# A minibinder against head-closure protein

The starting design is a 90-residue minibinder that lays its three-stranded sheet against the target, head-closure protein.

Target sequence: MSKTRQEFEELTELFNEFDIGQDPGENFTFSNPGGDWSPSNPNPTQETKQGRALVRYFSSREVQGAVQTGDASLLVRNDEYEGFTFSQNTTAVDDLGQYWSVIGVDRPPKYIVTMLHVRPL

Starting design: SEKLKEAIKEFLEEYAKKKGLDVEEFIEKTLEQIEDEFDDIEEMLVPQGRKSYFVIVDVDDLPYLLKIKYDKDKDEYKAKMALLVLEDDN

Predicted complex (target, then binder):
């Protein structure tokens, strides 16, 4: 087994130690809008993906500038959301019934996670 | 605040030993990035009742996820840490 594969497995095991999805509000359904209506797309449907995320609400010190009260940062594993693209058009509902709008996406190179800035709807 | 700091230091020591890192250096570099946040973290976890808090810290150009939980039944803080990148060394 190559060194890169061993490190990937260790990172996956370490990431799983966070028990993501066991706390309330850590299970999400994300939705992207469907395409525009056209003769070749007569019934546009939303693209959805269910998955887990860690949630961090911003502190009162952080609420300034582009960050508003109630905003949160979500951390998602990239391998859980293969084939789904997060964007500023993405919305979500969590398992507590809170609706969110994605207003920022940060996916640095080489990271195995994506950070989302979300705002309550 | 002192209870949270001590719990985080104890966790970082165990984590650094497990990973073969320089223990004192790892603790110092990690705490430098989060010590100003300890009051905010305590406010979120205890009086506001949030289940957990996470932050990303960079130590020696490697990003780590640090997650902090408060166990209200035991009046204890717990932490977990994970490296957020795959090292590309071959």
């Amino acid at each position: 087994m190559s060194k890169t594969r061993q490190e990937f497995e260790e990172l996956t095991e370490l990431f799983n130690e966070f028990d993501i999805g066991q706390d309330p509000g850590e299970n999400f359904t994300f939705s992207n809008p469907g395409g525009d209506w056209s003769p070749s797309n007569p019934n546009p449907t939303q693209e959805t993906k269910q998955g887990r995320a860690l949630v961090r609400y911003f502190s009162s010190r952080e609420v300034q500038g582009a960050v508003q009260t109630g905003d949160a940062s979500l951390l998602v594993r990239n391998d859980e959301y293969e084939g789904f693209t997060f964007s500023q058009n993405t919305t979500a509902v969590d398992d507590l019934g809170q609706y969110w709008s994605v207003i920022g996406v940060d996916r640095p190179p080489k990271y195995i996670v994506t950070m989302l800035h979300v705002r309550p709807l | 605040s002192e209870k949270l700091k001590e719990a985080i230091k104890e966790f970082l020591e165990e984590y650094a030993k497990k990973k073969g890192l320089d223990v004192e250096e790892f603790i110092e570099k990690t705490l430098e990035q989060i010590e100003d946040e300890f009051d905010d973290i305590e406010e979120m976890l205890v009086p506001q009742g949030r289940k957990s808090y996470f932050v990303i810290v960079d130590v020696d150009d490697l990003p780590y996820l640090l997650k902090i939980k408060y166990d209200k039944d035991k009046d204890e803080y717990k932490a977990k840490m994970a490296l957020l990148v795959l090292e590309d060394d071959n």

Binder F54 and L65 meet a nonpolar patch around target L75, helix 2 lies beside target S59 and R61, and binder L84 pairs its backbone with target I112. Every structure and binding effect described here is computed, not measured.

1. R50->M/L83->H leaves the modelled interface essentially unchanged and is not kept. Binder M50 rests against target Y57 as arginine did, suggesting that this loop contact needs no charge. Position 83, on strand 3, only grazes the target with either side chain.

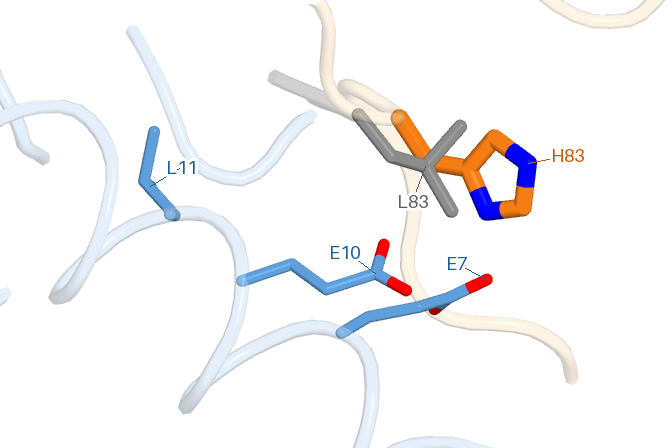
L83->H near target E7, E10 and L11, with the old side chain gray, the new one orange and target residues blue. Dashes in these pictures mark polar contacts in a single prediction; the description keeps to bonds found in a majority of the models.

2. Y53->N/K80->Y is predicted to be tolerated, and the starting design stays. On strand 1, asparagine gives up the tyrosine's hydrogen bond and packing with target R56. On strand 3, Y80 retains target E17 and F18 and adds D19, so loss and gain may offset each other.

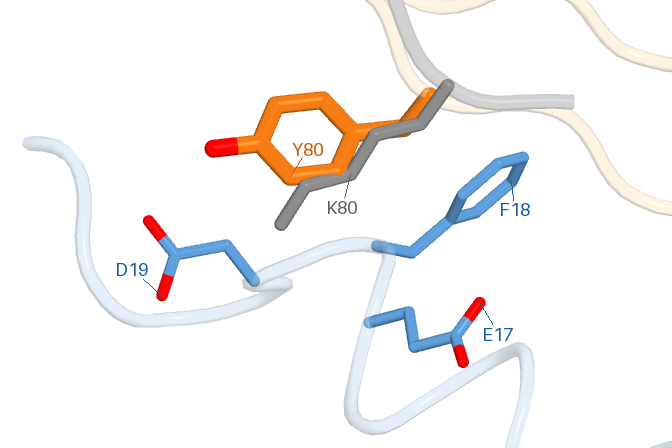
K80->Y beside target E17, F18 and D19.

3. With M81->F/L86->M the modelled interface holds level, and neither substitution is kept. Binder position 81 remains at the fringe of target L14. In the terminal loop, M86 keeps target I112 and trades F8 for T4, apparently an adequate fit for another flexible nonpolar chain.

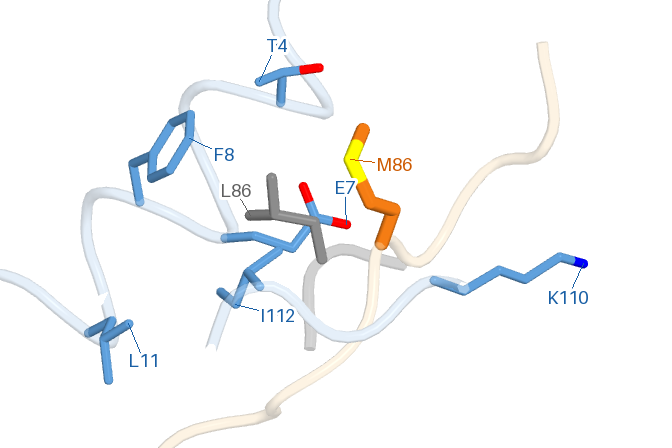
L86->M among target T4, F8 and I112.

4. M44->L/F54->W improves the modelled interface and becomes the working design. On strand 1, tryptophan preserves the phenylalanine's contacts, extends to target S73 and L74, and hydrogen-bonds to the backbone of target V55. Its larger ring and NH donor plausibly explain the gain, since binder L44 loses the methionine's contact with target S59, but neither substitution is tested alone.

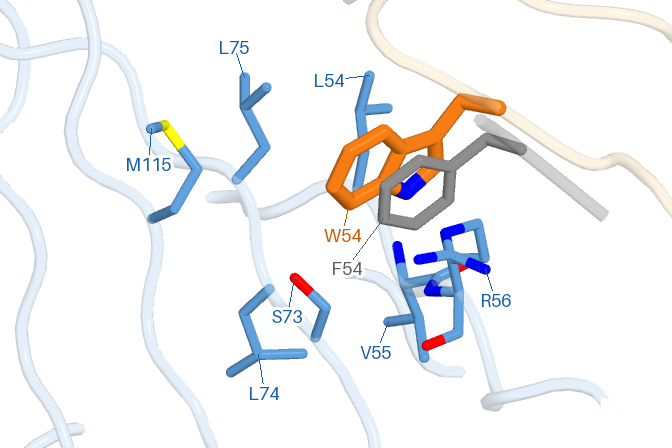
F54->W against target L54, V55, R56, S73, L74 and L75.

5. Under E37->D/L65->S the modelled interface deteriorates sharply, and the pair is dropped. Binder L65, on strand 2, covers target L14, L54 and L75, whereas small, polar serine only brushes L75. Neighbouring contacts with target L14 also vanish. Lost nonpolar packing probably outweighs the new salt bridge from binder D37 to target R61.

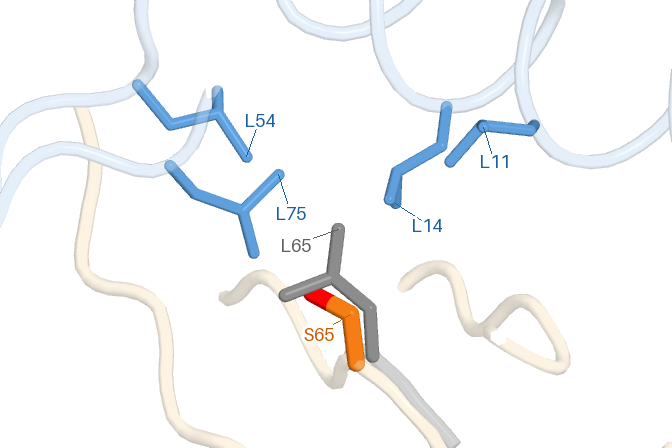
L65->S facing target L11, L14, L54 and L75.

6. E37->N/M81->S makes no appreciable predicted difference and is not adopted. Binder N37, on helix 2, gains a hydrogen bond to target R61, while S81 stays as marginal to target E10 and L14 as methionine was. Both positions appear peripheral.

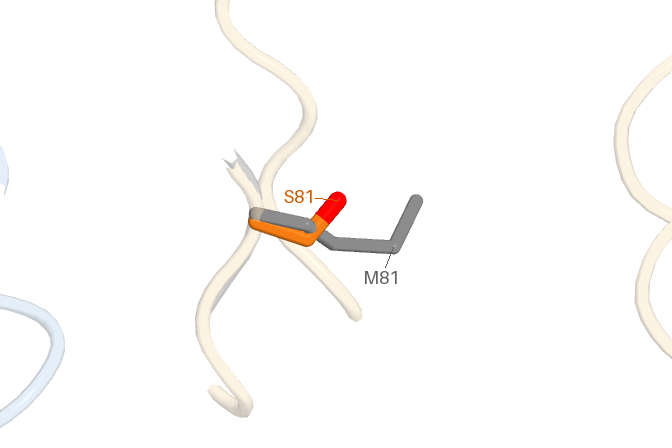
M81->S, with no target residue close enough to be drawn.

7. D36->Q/L65->D is predicted to be severely damaging and is discarded. The complex can no longer be placed with confidence, so no new contacts can be read. Binder D36 was only skimming target R61; the likelier cause is a carboxylate where L65 met three target leucines, since burying an unpaired charge is costly.

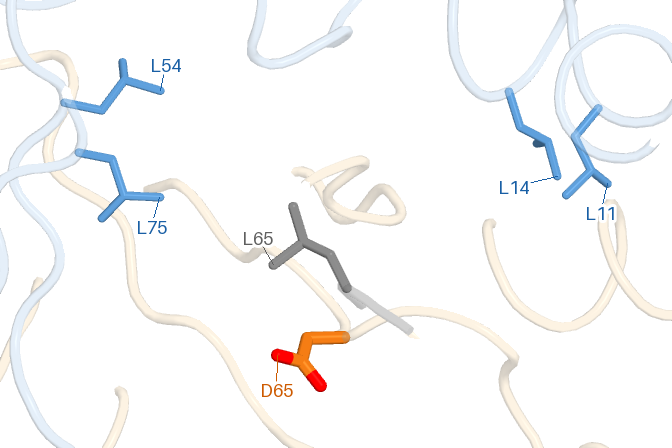
L65->D with target L11, L14, L54 and L75.

8. The substitutions K51->R/L84->F make the modelled interface deteriorate and are not kept. Binder loop position 51 remains marginal to target D23. F84 keeps the backbone pairing with target I112 and adds L11 and Y111, but binder L86 loses target F8. The ring may be displacing its neighbour.

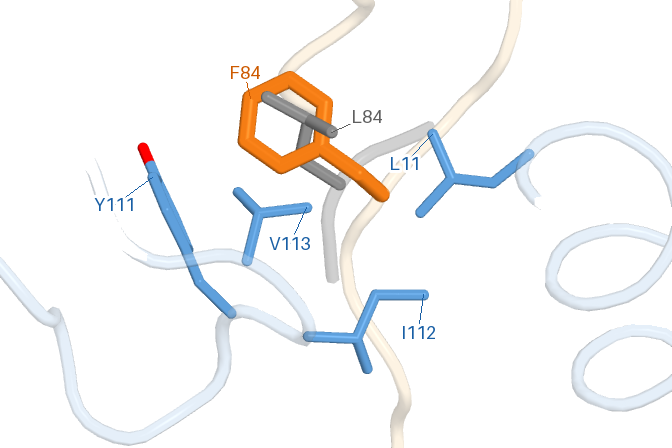
L84->F among target L11, Y111, I112 and V113.

9. K69->W/D71->F is predicted to be damaging, so the working design stands. Neither strand 2 position had a stable contact; now W69 reaches target E17, while F71 finds no partner. The binder shifts, separating its Y15 and K19 from target E10 and its L65 from target L14. Aromatic bulk here seems to disturb the seating.

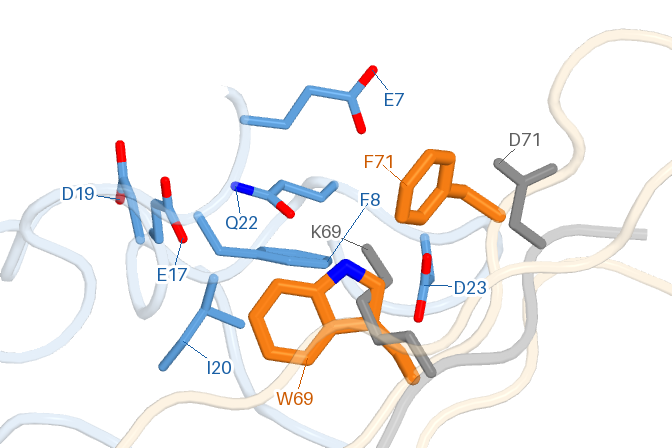
K69->W/D71->F with target residues including E17, D19, I20 and D23.

10. D36->K/V55->E is predicted to be advantageous, and both substitutions enter the working design. Binder position 36 only grazes target R61 before and after, and binder position 55 makes no lasting contact in either form. The contacts do not explain the gain.

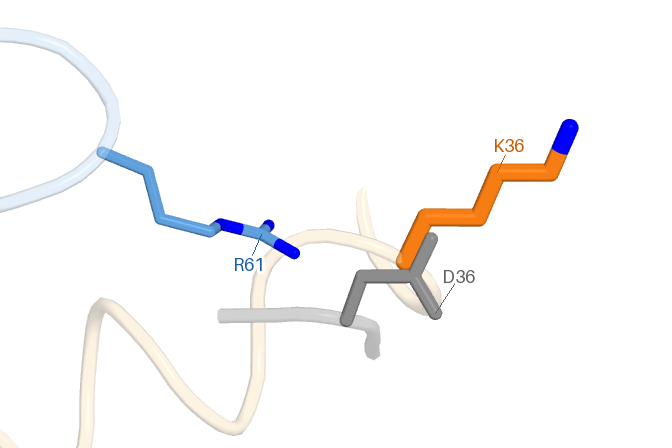
D36->K near target R61.

11. After L44->N/R50->A the modelled interface is about as good as before, and the pair is set aside. Binder L44, which by now touches target Y57 and S59, loses both as asparagine, and A50 also leaves Y57. The bond from binder E43 to target S60 goes too. New contacts from binder K19 to target Q6 and binder S52 to target D23 may compensate.

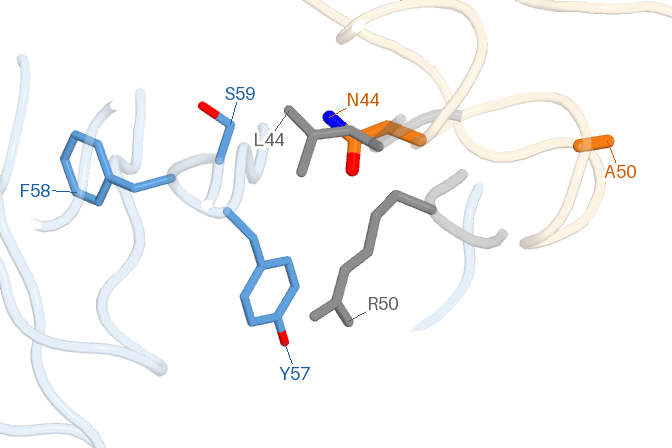
L44->N/R50->A beside target Y57, F58 and S59.

12. With D39->E/K67->R the modelled interface improves, giving a new working design. On strand 2, arginine keeps the lysine's packing with target L14, F18 and L54, gives up I20, and adds a hydrogen bond to the L14 backbone and salt bridges to D23 and E26. Its broad guanidinium group can serve several acceptors at once. Binder position 39 stays out of contact, making R67 the likelier contributor.

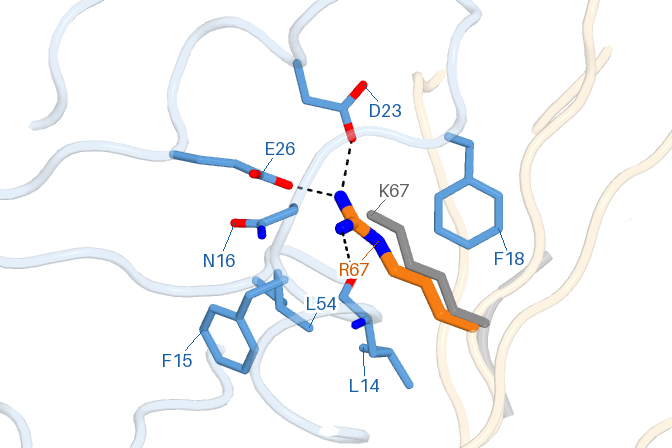
K67->R among target L14, F18, D23, E26 and L54.

13. D40->A/E43->P is predicted to be damaging and is left behind. Binder D40 loses its salt bridge to target R61, E43 its hydrogen bond to target S60, and L44 and R50 withdraw from target Y57. Proline may also distort helix 2, so lost polar contacts and backbone strain cannot be separated.

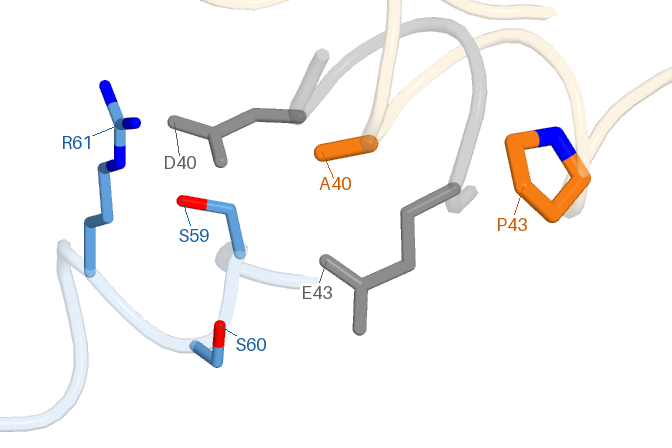
D40->A/E43->P opposite target S59, S60 and R61.

14. R50->Y/K80->Y causes the modelled interface to deteriorate and is not retained. Each tyrosine keeps its predecessor's partners: target Y57 for position 50, target L14 and F18 for position 80. However, binder R67 loses its backbone bond to target L14, and binder K69 leaves target I20. Since Y80 was tolerated in trial 2, any crowding it causes may depend on R67; Y50 could also be responsible.

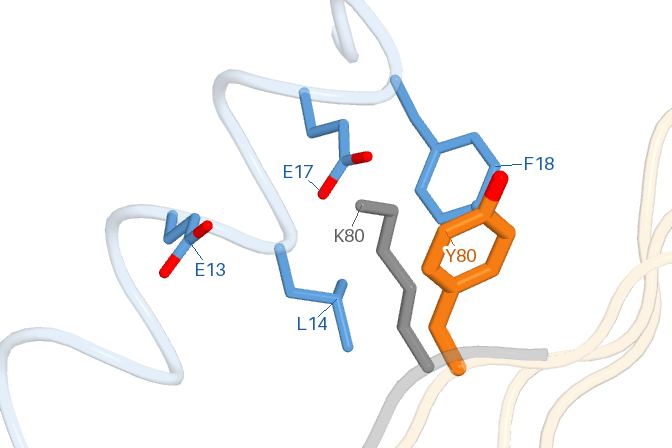
K80->Y beside target E13, L14, E17 and F18.

15. R50->S/L86->Y is predicted to be damaging and is not carried forward. Binder S50 leaves target Y57, while Y86 retains target I112 but exchanges R5, E7 and F8 for T4. Binder E87 also loses its backbone bond to target R5. Alanine at 50 and methionine at 86 were tolerated, so a poor fit of the rigid ring is plausible, though unproven.

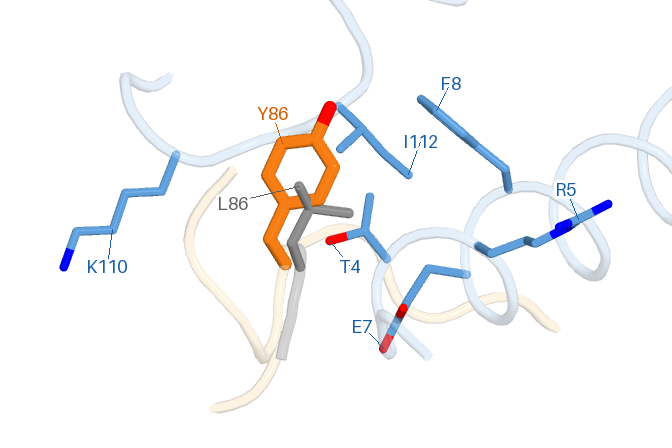
L86->Y among target T4, R5, E7, F8 and I112.

16. With E43->Y/L84->F the modelled interface deteriorates greatly, and the working design is unchanged. Binder Y43 loses the bond to target S60, L44 leaves target Y57 and S59, and W54 loses a hydrogen bond to the target backbone. F84 merely reproduces the leucine's contacts. Both trials containing F84 fare worse, but neither isolates it.

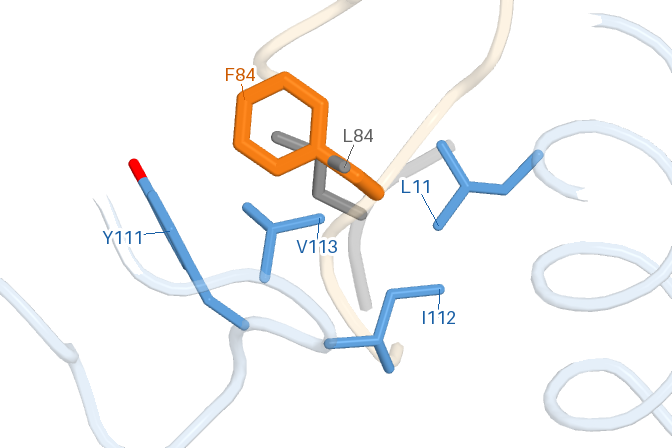
L84->F beside target L11, Y111, I112 and V113.

The best design overall comes from trial 12. It carries D36->K/D39->E/M44->L/F54->W/V55->E/K67->R, and its confidently modelled interface is predicted to be far better than the starting one.

Final design: SEKLKEAIKEFLEEYAKKKGLDVEEFIEKTLEQIEKEFEDIEELLVPQGRKSYWEIVDVDDLPYLLRIKYDKDKDEYKAKMALLVLEDDN

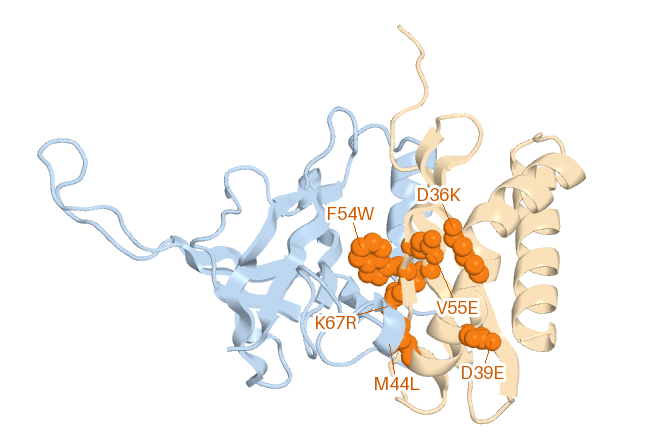
The final complex, with the target pale blue, the binder pale orange and side chains that differ from the start as orange spheres.

Against this target, the predictions favor a nonpolar centre bordered by matched polar groups. In the binder's sheet, that means tryptophan at 54 beside target L54 and L75, leucine at 65 against target L14 and L75, and arginine at 67 reaching target D23 and E26. On helix 2, they favor keeping D40 and E43 opposite target R61 and S60. In the terminal loop, they favor aliphatic side chains at 84 and 86, around the backbone pairing with target I112. Binder positions 37, 81 and 83 appear more forgiving.

The predictions most clearly disfavor a small polar or acidic residue at binder position 65. They also argue against proline or tyrosine at 43 and aromatic rings at 69, 71, 84 and 86, although each of these is tested only alongside another substitution.